# Design review of a minibinder against Cse2/CasB

The target is the type I-E CRISPR-associated protein Cse2/CasB from Megasphaera, possibly a single domain of it.

Target sequence: MKGKEESVYQVTQKILGKLKAQEELASGKAALATLRHSLGKPLGEAPAVCRILLENMPEEFLSRNGVETKEEQAIYGALQLYAIQKQGRRGKEVNDTVKNIGEALRKLRTDASREAMDRRFVSVLSATSFANFLYQLRQLVKLAKAKRALPVDFAALANDLYWYQMGEKDRVCLRWAEAYYRIEKKKEDK

Starting binder sequence: QRVSQEYANKLAKYVRERYGDLSDSLLVIFENYESFESEEELYDAVMEEVEEDEEDEEALEEAE

Computed backbone of the complex, before any changes:
Amino acid sequence: MKGKEESVYQVTQKILGKLKAQEELASGKAALATLRHSLGKPLGEAPAVCRILLENMPEEFLSRNGVETKEEQAIYGALQLYAIQKQGRRGKEVNDTVKNIGEALRKLRTDASREAMDRRFVSVLSATSFANFLYQLRQLVKLAKAKRALPVDFAALANDLYWYQMGEKDRVCLRWAEAYYRIEKKKEDK
Amino acid sequence: QRVSQEYANKLAKYVRERYGDLSDSLLVIFENYESFESEEELYDAVMEEVEEDEEDEEALEEAE
């Protein structure tokens, strides 16, 4: 029962707020750089990230036997993706309100970029393990970041990564794909 | 079609020679050079990434 406990969304949102508040300080710059240099490493191999992450984790999210929890993996992955997207954008206002990363990625599809973006997006959806899913998603975010800021809410992304691991992979991926491949304009109004 | 492979390869060689081995982010950019609208867009993305990689190294050194 987790009714009055913090959610993955809420915990991630708190950590992101701290990273943003400190992003122009030496410590905040180091935290973001540390996250970017932890890609592909389990938490046990990234001790500097443990401080950033674990100081804000409720006890029920923590490992009890030295094996990363699904909550830890989801939040860690989302923070890494945030750090990638944030590189070169410290101190800038970035739209971070889109709850569905498929929608955010669709906004980056142009005539030139469509084929490359679609290839990477298909690679994400085709992943057969959470580790490969994160790897493919990191590659996609690196490409997207090189073009412009992703307007995604990374706390919502952490929640999707959590539910992906909780047996809802097909539902998460379908929700992303429906937004990404939508041909008619979304009802976003000016 | 917008950015030739020849241009992308020359730019990658230039960056490697001047700045050292390409980071993973640079590799992603060069693997997807055709997604960029122009040579200028690719060049700017590449050079921004180089600068950002250097800033990360400085930030980590200061924290240490």
């Amino acid at each position: 029962m987790k009714g009055k406990e913090e959610s993955v969304y809420q915990v991630t949102q708190k950590i992101l707020g701290k990273l943003k508040a400190q992003e122009e300080l030496a410590s905040g710059k180091a935290a973001l750089a540390t996250l970017r240099h932890s890609l592909g490493k389990p938490l046990g191999e990234a001790p500097a990230v443990c401080r950033i992450l674990l100081e804000n984790m409720p006890e029920e999210f923590l490992s009890r036997n030295g094996v990363e929890t699904k909550e830890e993996q989801a939040i860690y992955g989302a923070l890494q993706l945030y750090a990638i997207q944030k590189q070169g954008r410290r101190g800038k206002e970035v739209n971070d309100t889109v709850k569905n990363i498929g929608e955010a990625l669709r906004k980056l599809r142009t005539d030139a970029s469509r084929e490359a973006m679609d290839r990477r997006f298909v690679s994400v959806l085709s992943a057969t393990s959470f580790a490969n899913f994160l790897y493919q998603l990191r590659q996609l975010v690196k490409l997207a970041k090189a073009k412009r800021a992703l307007p995604v809410d990374f706390a919502a992304l952490a929640n999707d990564l959590y539910w992906y691991q909780m047996g809802e992979k097909d539902r998460v991926c379908l929700r992303w794909a429906e937004a990404y491949y939508r041909i008619e304009k979304k009802k976003e109004d000016k | 079609q917008r950015v030739s492979q020849e241009y992308a390869n020359k730019l990658a060689k230039y960056v490697r020679e001047r700045y050292g081995d390409l980071s993973d982010s640079l590799l992603v950019i060069f693997e997807n050079y055709e997604s960029f609208e122009s040579e200028e867009e690719l060049y700017d993305a590449v050079m921004e990434e180089v600068e950002e990689d250097e800033e990360d190294e400085e930030a980590l050194e200061e924290a240490e």

The structures and effects on binding described here are computed predictions, presumably reasonable guesses, and none has been measured.

1. It seems that D56T, when placed in the starting binder, our initial working design, is unfavorable to predicted binding. In helix 3 of the binder, Asp56 forms a salt bridge with target Arg36, hydrogen-bonds to Gln87 and rests against Ala33 and His37. Threonine holds only Ala33 and a hydrogen bond to Arg36. The likely cost is the carboxylate, which can pair with the arginine's charge while accepting a hydrogen bond from the glutamine. Asp56 stays.

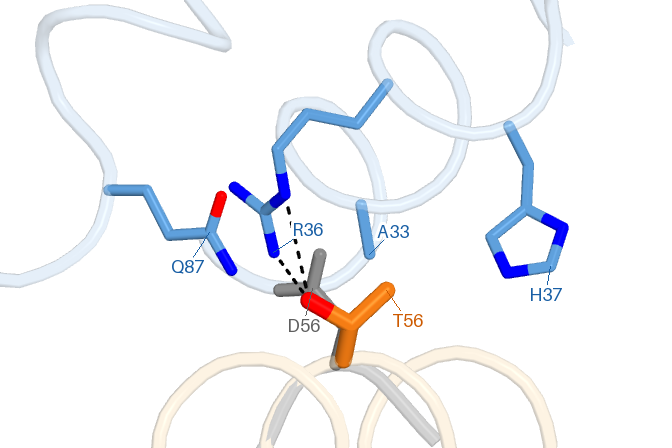
D56T beside target Ala33, Arg36, His37 and Gln87, with the old side chain in gray, the new one in orange and target residues in blue. Only one of the repeated predictions is pictured each time, with dashes for its possible hydrogen bonds; the description keeps to bonds found in a majority of the models.

2. Next to the working design, the I29E+E55Q mutant is predicted to bind the target worse. Binder Ile29, in helix 2, sits against target Ala146, which glutamate only grazes. In helix 3, Gln55 gives up the salt bridge from Glu55 to target Arg90. Binder Ser25 gains contact with target Lys142, but Val28, Ser35 and Glu37 lose links to target Leu143, Lys147 and Thr110, respectively. Either the lost nonpolar packing or the lost charge could be responsible, and neither edit is kept.

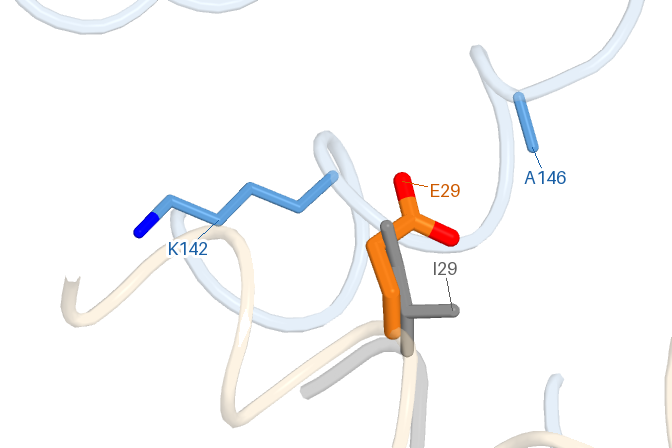
I29E with target Lys142 and Ala146.

3. Against the target, E39R makes for an essentially unchanged binder in the prediction. Neither glutamate nor arginine at this helix 3 position has a lasting contact with the target, which probably explains why a charge reversal passes unnoticed. The working design keeps Glu39.

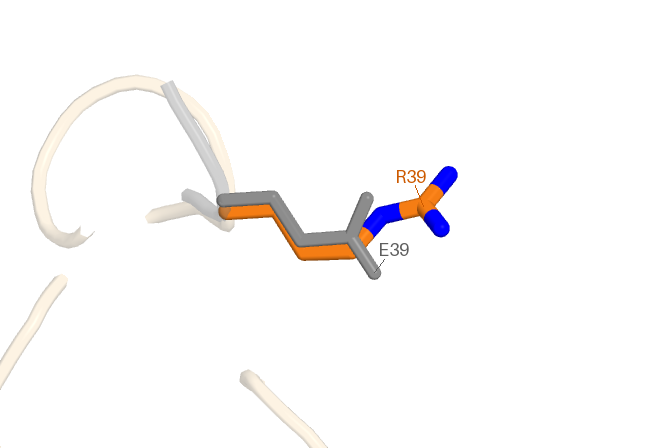
E39R, with no target residue near enough to draw.

4. Placed in the working design, V28H+N32Y+E52N appears unfavorable to modelled binding. In binder helix 2, His28 keeps valine's contacts with target Lys142 and Leu143 and adds a hydrogen bond to the Gln139 backbone. Tyr32 stays on target Ala116 and Leu143 and gains a hydrogen bond to Arg120. In helix 3, however, Asn52 merely leans on target Gln87, losing Glu52's backbone hydrogen bond to it, its contact with Gly88 and its salt bridge with Lys145. These losses may outweigh the gains, or the larger rings may fit poorly. All three edits are dropped.

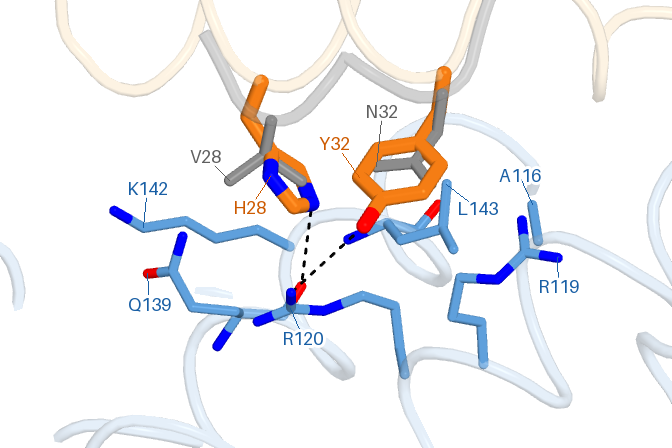
N32Y and V28H among target Ala116, Arg119, Arg120, Gln139, Lys142 and Leu143.

5. Compared with the working design, the V3P+F30Y+E52D mutant is expected to bind better. Binder position 3, in a loop, and position 30, in helix 2, have no persistent target contact before or after. Asp52 preserves the backbone hydrogen bond to target Gln87 and the salt bridge with Lys145, but no longer touches Gly88. Binder Glu41 also loses its salt bridge with target Lys147, so the contacts do not explain the gain. A shorter acid may sacrifice less flexibility on binding, or the other edits may steady the fold. All three are carried forward.

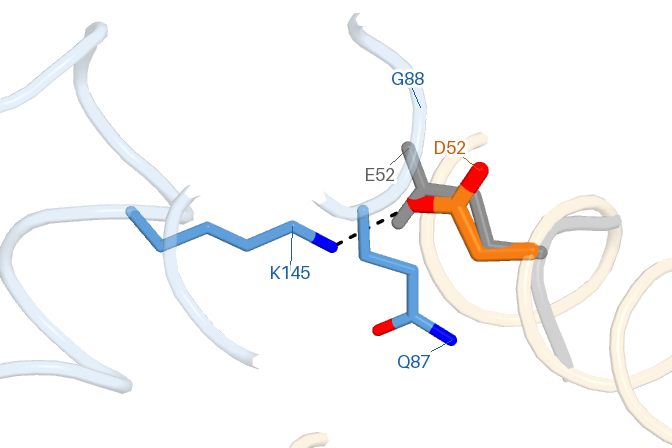
E52D with target Gln87, Gly88 and Lys145.

6. Against the target, N32D makes for a better predicted binder. In the working design, Asn32 lies against target Ala116 and Leu143 and hydrogen-bonds to Arg119. Aspartate has almost the same shape and keeps that packing, while forming salt bridges with both Arg119 and Arg120 of the target. The edit stands alone, and the natural inference is that a negative charge suits this pair of arginines. Asp32 joins the working design.

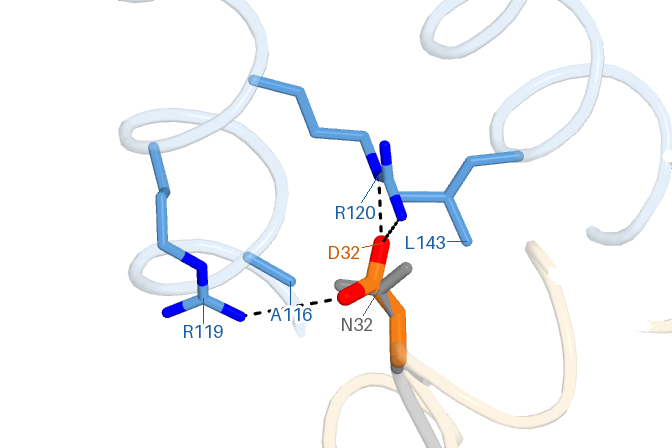
N32D with target Ala116, Arg119, Arg120 and Leu143.

7. It seems that D21V, when placed in the working design, is inconsequential for predicted binding. This binder loop residue has no steady hold on the target as either aspartate or valine, so exchanging a charge for a nonpolar group presumably leaves the interface alone. The edit is not adopted.

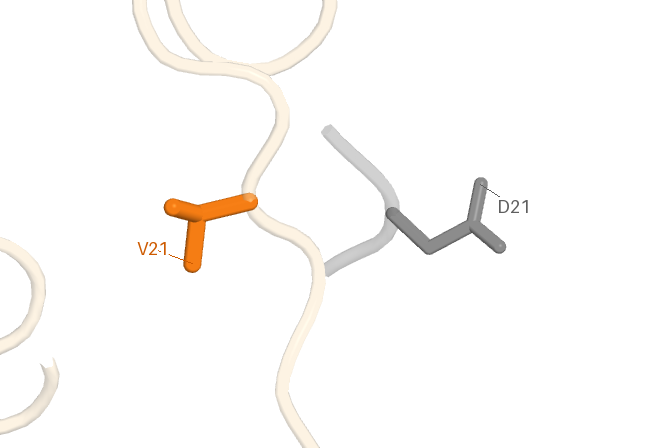
D21V, with the old binder laid onto the new pose and no target residue close enough to draw.

8. Next to the working design, the D32P+A45G+E55K mutant is predicted to bind far worse. It cannot be placed reliably on the target, so only the old contacts are available to reason from. The edits remove the binder acids that pair with target Arg119, Arg120 and Arg90, and lysine at 55 could repel the last of these. Binder Ala45 only brushes target Ala146, but glycine there may loosen helix 3, while proline, which lacks a backbone amide hydrogen, may distort helix 2. The causes cannot be separated, and the mutant is discarded.

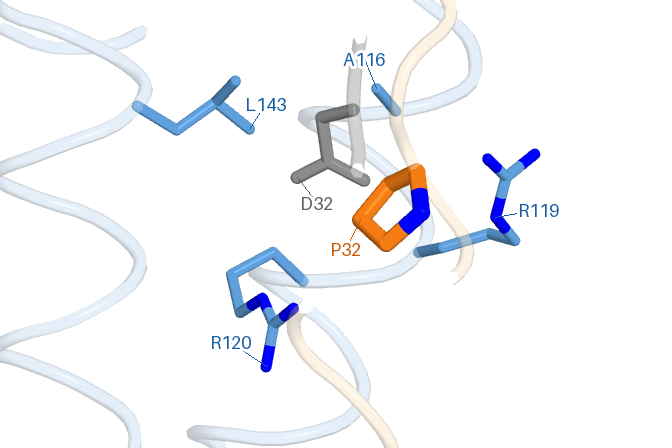
D32P with target Ala116, Arg119, Arg120 and Leu143.

9. S35A makes for a binder of about the same computed strength. At this helix 2 position, alanine keeps the contact with target Ser113 and the backbone hydrogen bond to Lys147, losing serine's additional hydrogen bond to that lysine. Binder Phe36 and Glu41 pick up contacts with target Lys147, while Glu34 loses its salt bridge with target Arg119. The hydroxyl looks dispensable, perhaps because other residues compensate. Ser35 is retained.

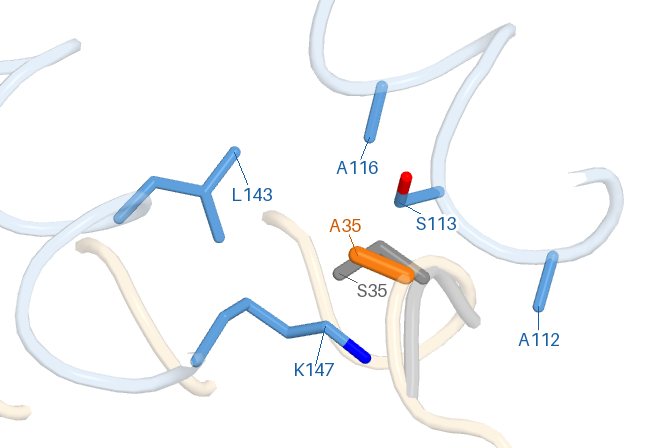
S35A among target Ala112, Ser113, Ala116, Leu143 and Lys147.

10. In the working design, E55D appears to matter little for modelled binding. Binder Glu55 reaches target Arg90 for a salt bridge, whereas the shorter aspartate makes no lasting contact. This bridge to a target loop therefore seems to contribute little, which cautions against blaming its loss alone for mutants 2 and 8, although those also alter the charge. Glu55 remains.

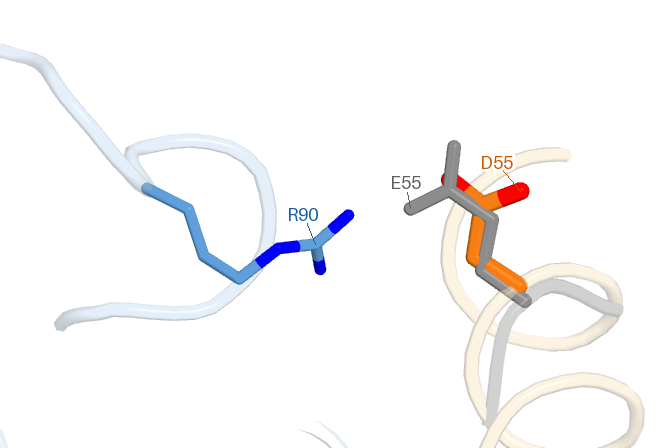
E55D with target Arg90.

11. Set beside the working design, the E34A+F36M+E49S mutant is expected to bind worse. In helix 2, Ala34 escapes the like charge of target Glu115 but forfeits a salt bridge with Arg119. In the following binder loop, Phe36 covers target Leu143 and Ala146, whereas methionine lies against Lys147. In helix 3, Ser49 has nothing to replace Glu49's salt bridge with target Lys145. Target Lys147 also trades a hydrogen bond with binder Ser35 for a salt bridge with Glu41. Uncovering the nonpolar patch is one plausible cause among several, and none of the edits is kept.

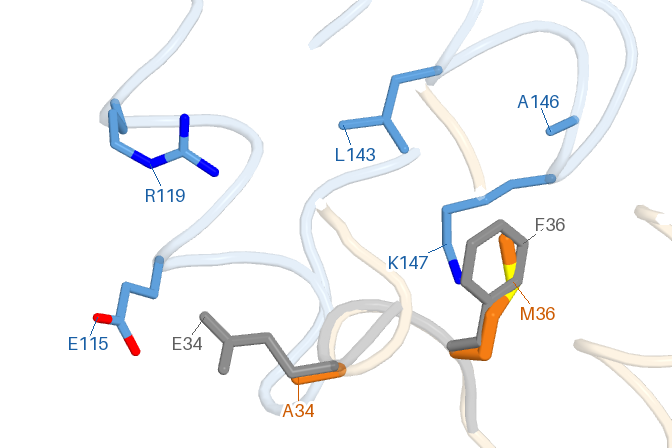
F36M and E34A with target Glu115, Arg119, Leu143, Ala146 and Lys147.

12. Against the target, S25E makes for a far worse predicted binder. Serine and glutamate at this helix 2 position both rest against target Lys142, and the only contact lost is the salt bridge from binder Glu34 to target Arg119. Mutant 9 loses that bridge without evident harm, so the contacts do not account for so large a drop. The position may tolerate extra size or negative charge poorly. Ser25 stays.

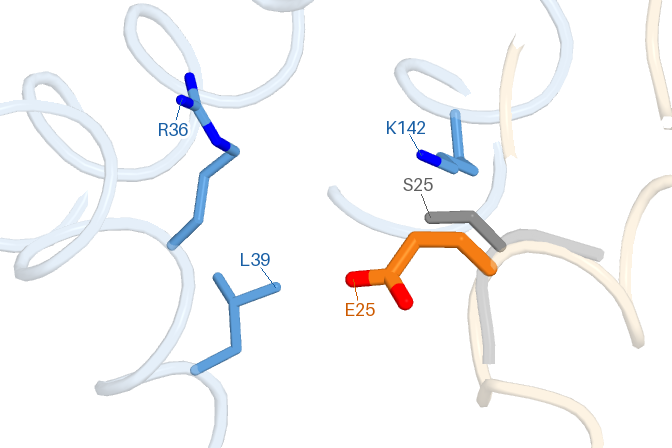
S25E with target Arg36, Leu39 and Lys142.

13. It seems that V28G+E34K+F36L, when placed in the working design, is strongly unfavorable to predicted binding. No trustworthy bound arrangement emerges. Beforehand, binder Val28 nestles against target Gln139, Lys142 and Leu143, and Phe36 against Leu143 and Ala146. Glycine and leucine offer less nonpolar surface, and glycine also tends to weaken a helix. Lys34 could suit target Glu115 but would face a like charge in Arg119. Poorer packing around target Leu143 is a reasonable guess, though no edit is isolated. The working design is unchanged.

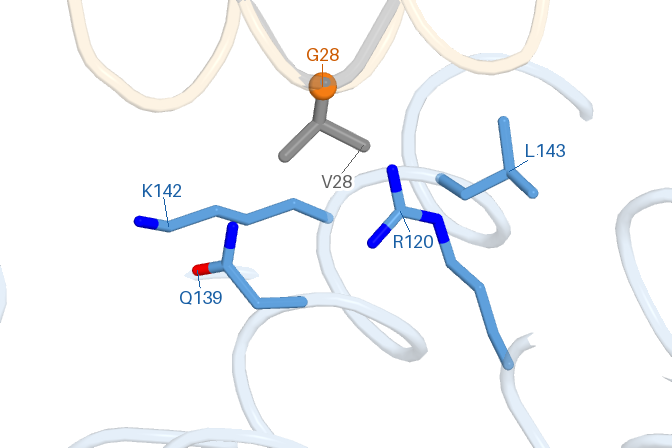
V28G, with the mutant laid onto the earlier design's pose, beside target Arg120, Gln139, Lys142 and Leu143.

14. Relative to the working design, the D52W mutant binds worse in the prediction. Tryptophan spreads over target Gln87, Gly88 and Lys145, but Asp52's salt bridge with Lys145 and backbone hydrogen bond to Gln87 both disappear. Added surface apparently cannot replace these polar links, a reading consistent with Asn52 in mutant 4. Asp52 is kept.

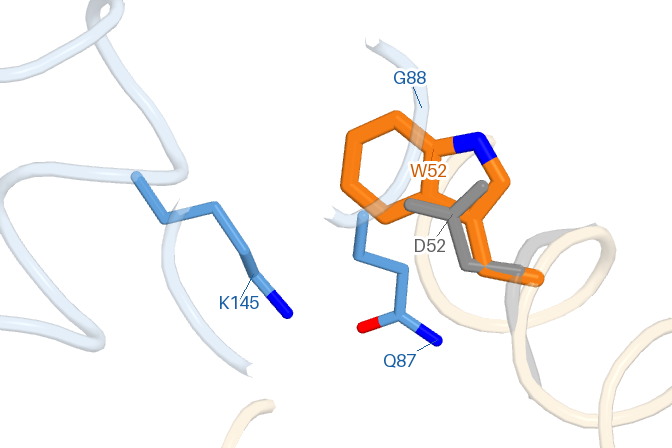
D52W with target Gln87, Gly88 and Lys145.

15. Against the target, D24S makes for a binder with much the same expected affinity. Binder Asp24, in helix 2, only skims target Lys142, while serine hydrogen-bonds to it. A bond to a flexible lysine may be worth little, or may just offset the loss of a nearby negative charge. The edit is not carried forward.

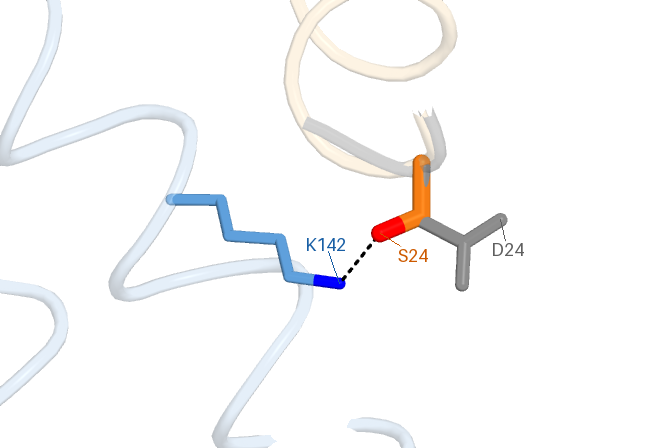
D24S with target Lys142.

16. Introduced into the working design, S25D appears highly unfavorable to computed binding. Aspartate keeps serine's contact with target Lys142 and adds salt bridges with Arg138 and Lys142. Elsewhere, binder Glu49 and Asp56 gain polar links to target Lys142 and His37, respectively, as Val28 and Leu60 lose their packing on those same residues. That exchange may be costly, but it would not explain S25E. Taken together, the two mutants suggest that position 25 prefers a small, neutral side chain despite the positive charges nearby. Ser25 again stays.

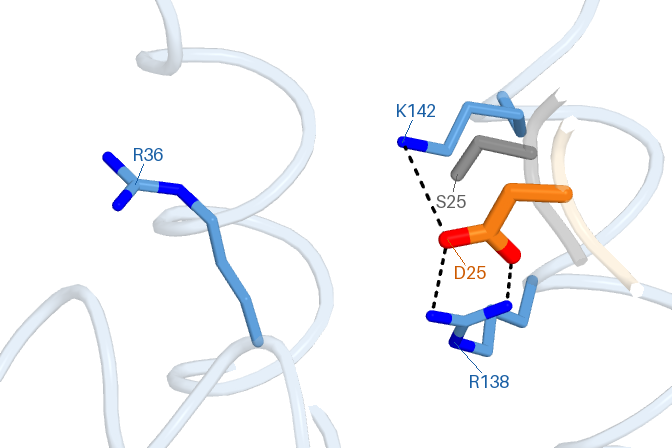
S25D with target Arg36, Arg138 and Lys142.

17. Next to the working design, the E49Q+E64Q mutant is predicted to bind better. Binder Gln49 replaces the salt bridge to target Lys145 with hydrogen bonds to both Lys145 and Gln87. An amide can donate as well as accept hydrogen bonds, which may suit this spot. Position 64, at the binder's end, has no steady target contact in either form. Binder Arg2 gains a hydrogen bond to the backbone of target Ala112, and Glu34 loses its bridge to target Arg119. Gln49 is the likelier contributor, but neither edit is tested alone. Both are adopted.

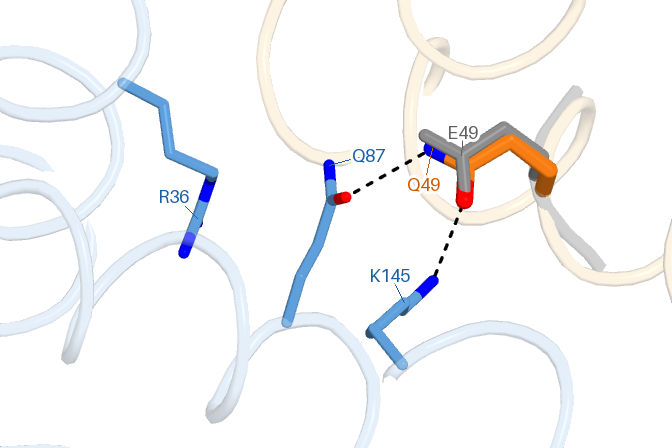
E49Q with target Arg36, Gln87 and Lys145.

The best design overall is mutant 17, which carries V3P+F30Y+N32D+E49Q+E52D+E64Q. It is predicted to bind far better than the starting binder, and its interface is modelled with confidence.

Final binder sequence: QRPSQEYANKLAKYVRERYGDLSDSLLVIYEDYESFESEEELYDAVMEQVEDDEEDEEALEEAQ

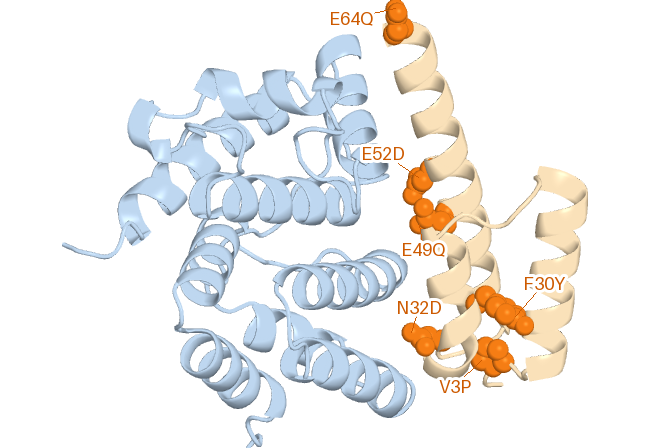
The whole final complex, with the target in pale blue, the binder in pale orange and the side chains that differ from the start as orange spheres.

The predictions favor a binder that covers the target's nonpolar patch at Leu143 and Ala146 and places acids precisely against its basic residues. Binder Val28, Ile29 and Phe36 supply the cover and are best left hydrophobic, although each is edited only alongside other positions. Single edits support aspartate at binder position 32, facing target Arg119 and Arg120; at 52, facing Lys145 and Gln87; and at 56, facing Arg36 and Gln87. Position 49 seems to want a polar side chain long enough to reach target Lys145, with glutamine also reaching Gln87. The individual edits tried at binder positions 21, 24, 35, 39 and 55 make little difference.

The predictions disfavor an acid in place of binder Ser25, even one that forms new salt bridges, so negative charge should not be added simply because a lysine or arginine is near. They also argue against trading the acid at 52 for bulk or the acid at 56 for threonine and, on the less certain evidence of combined edits, against putting proline or glycine into the binding helices.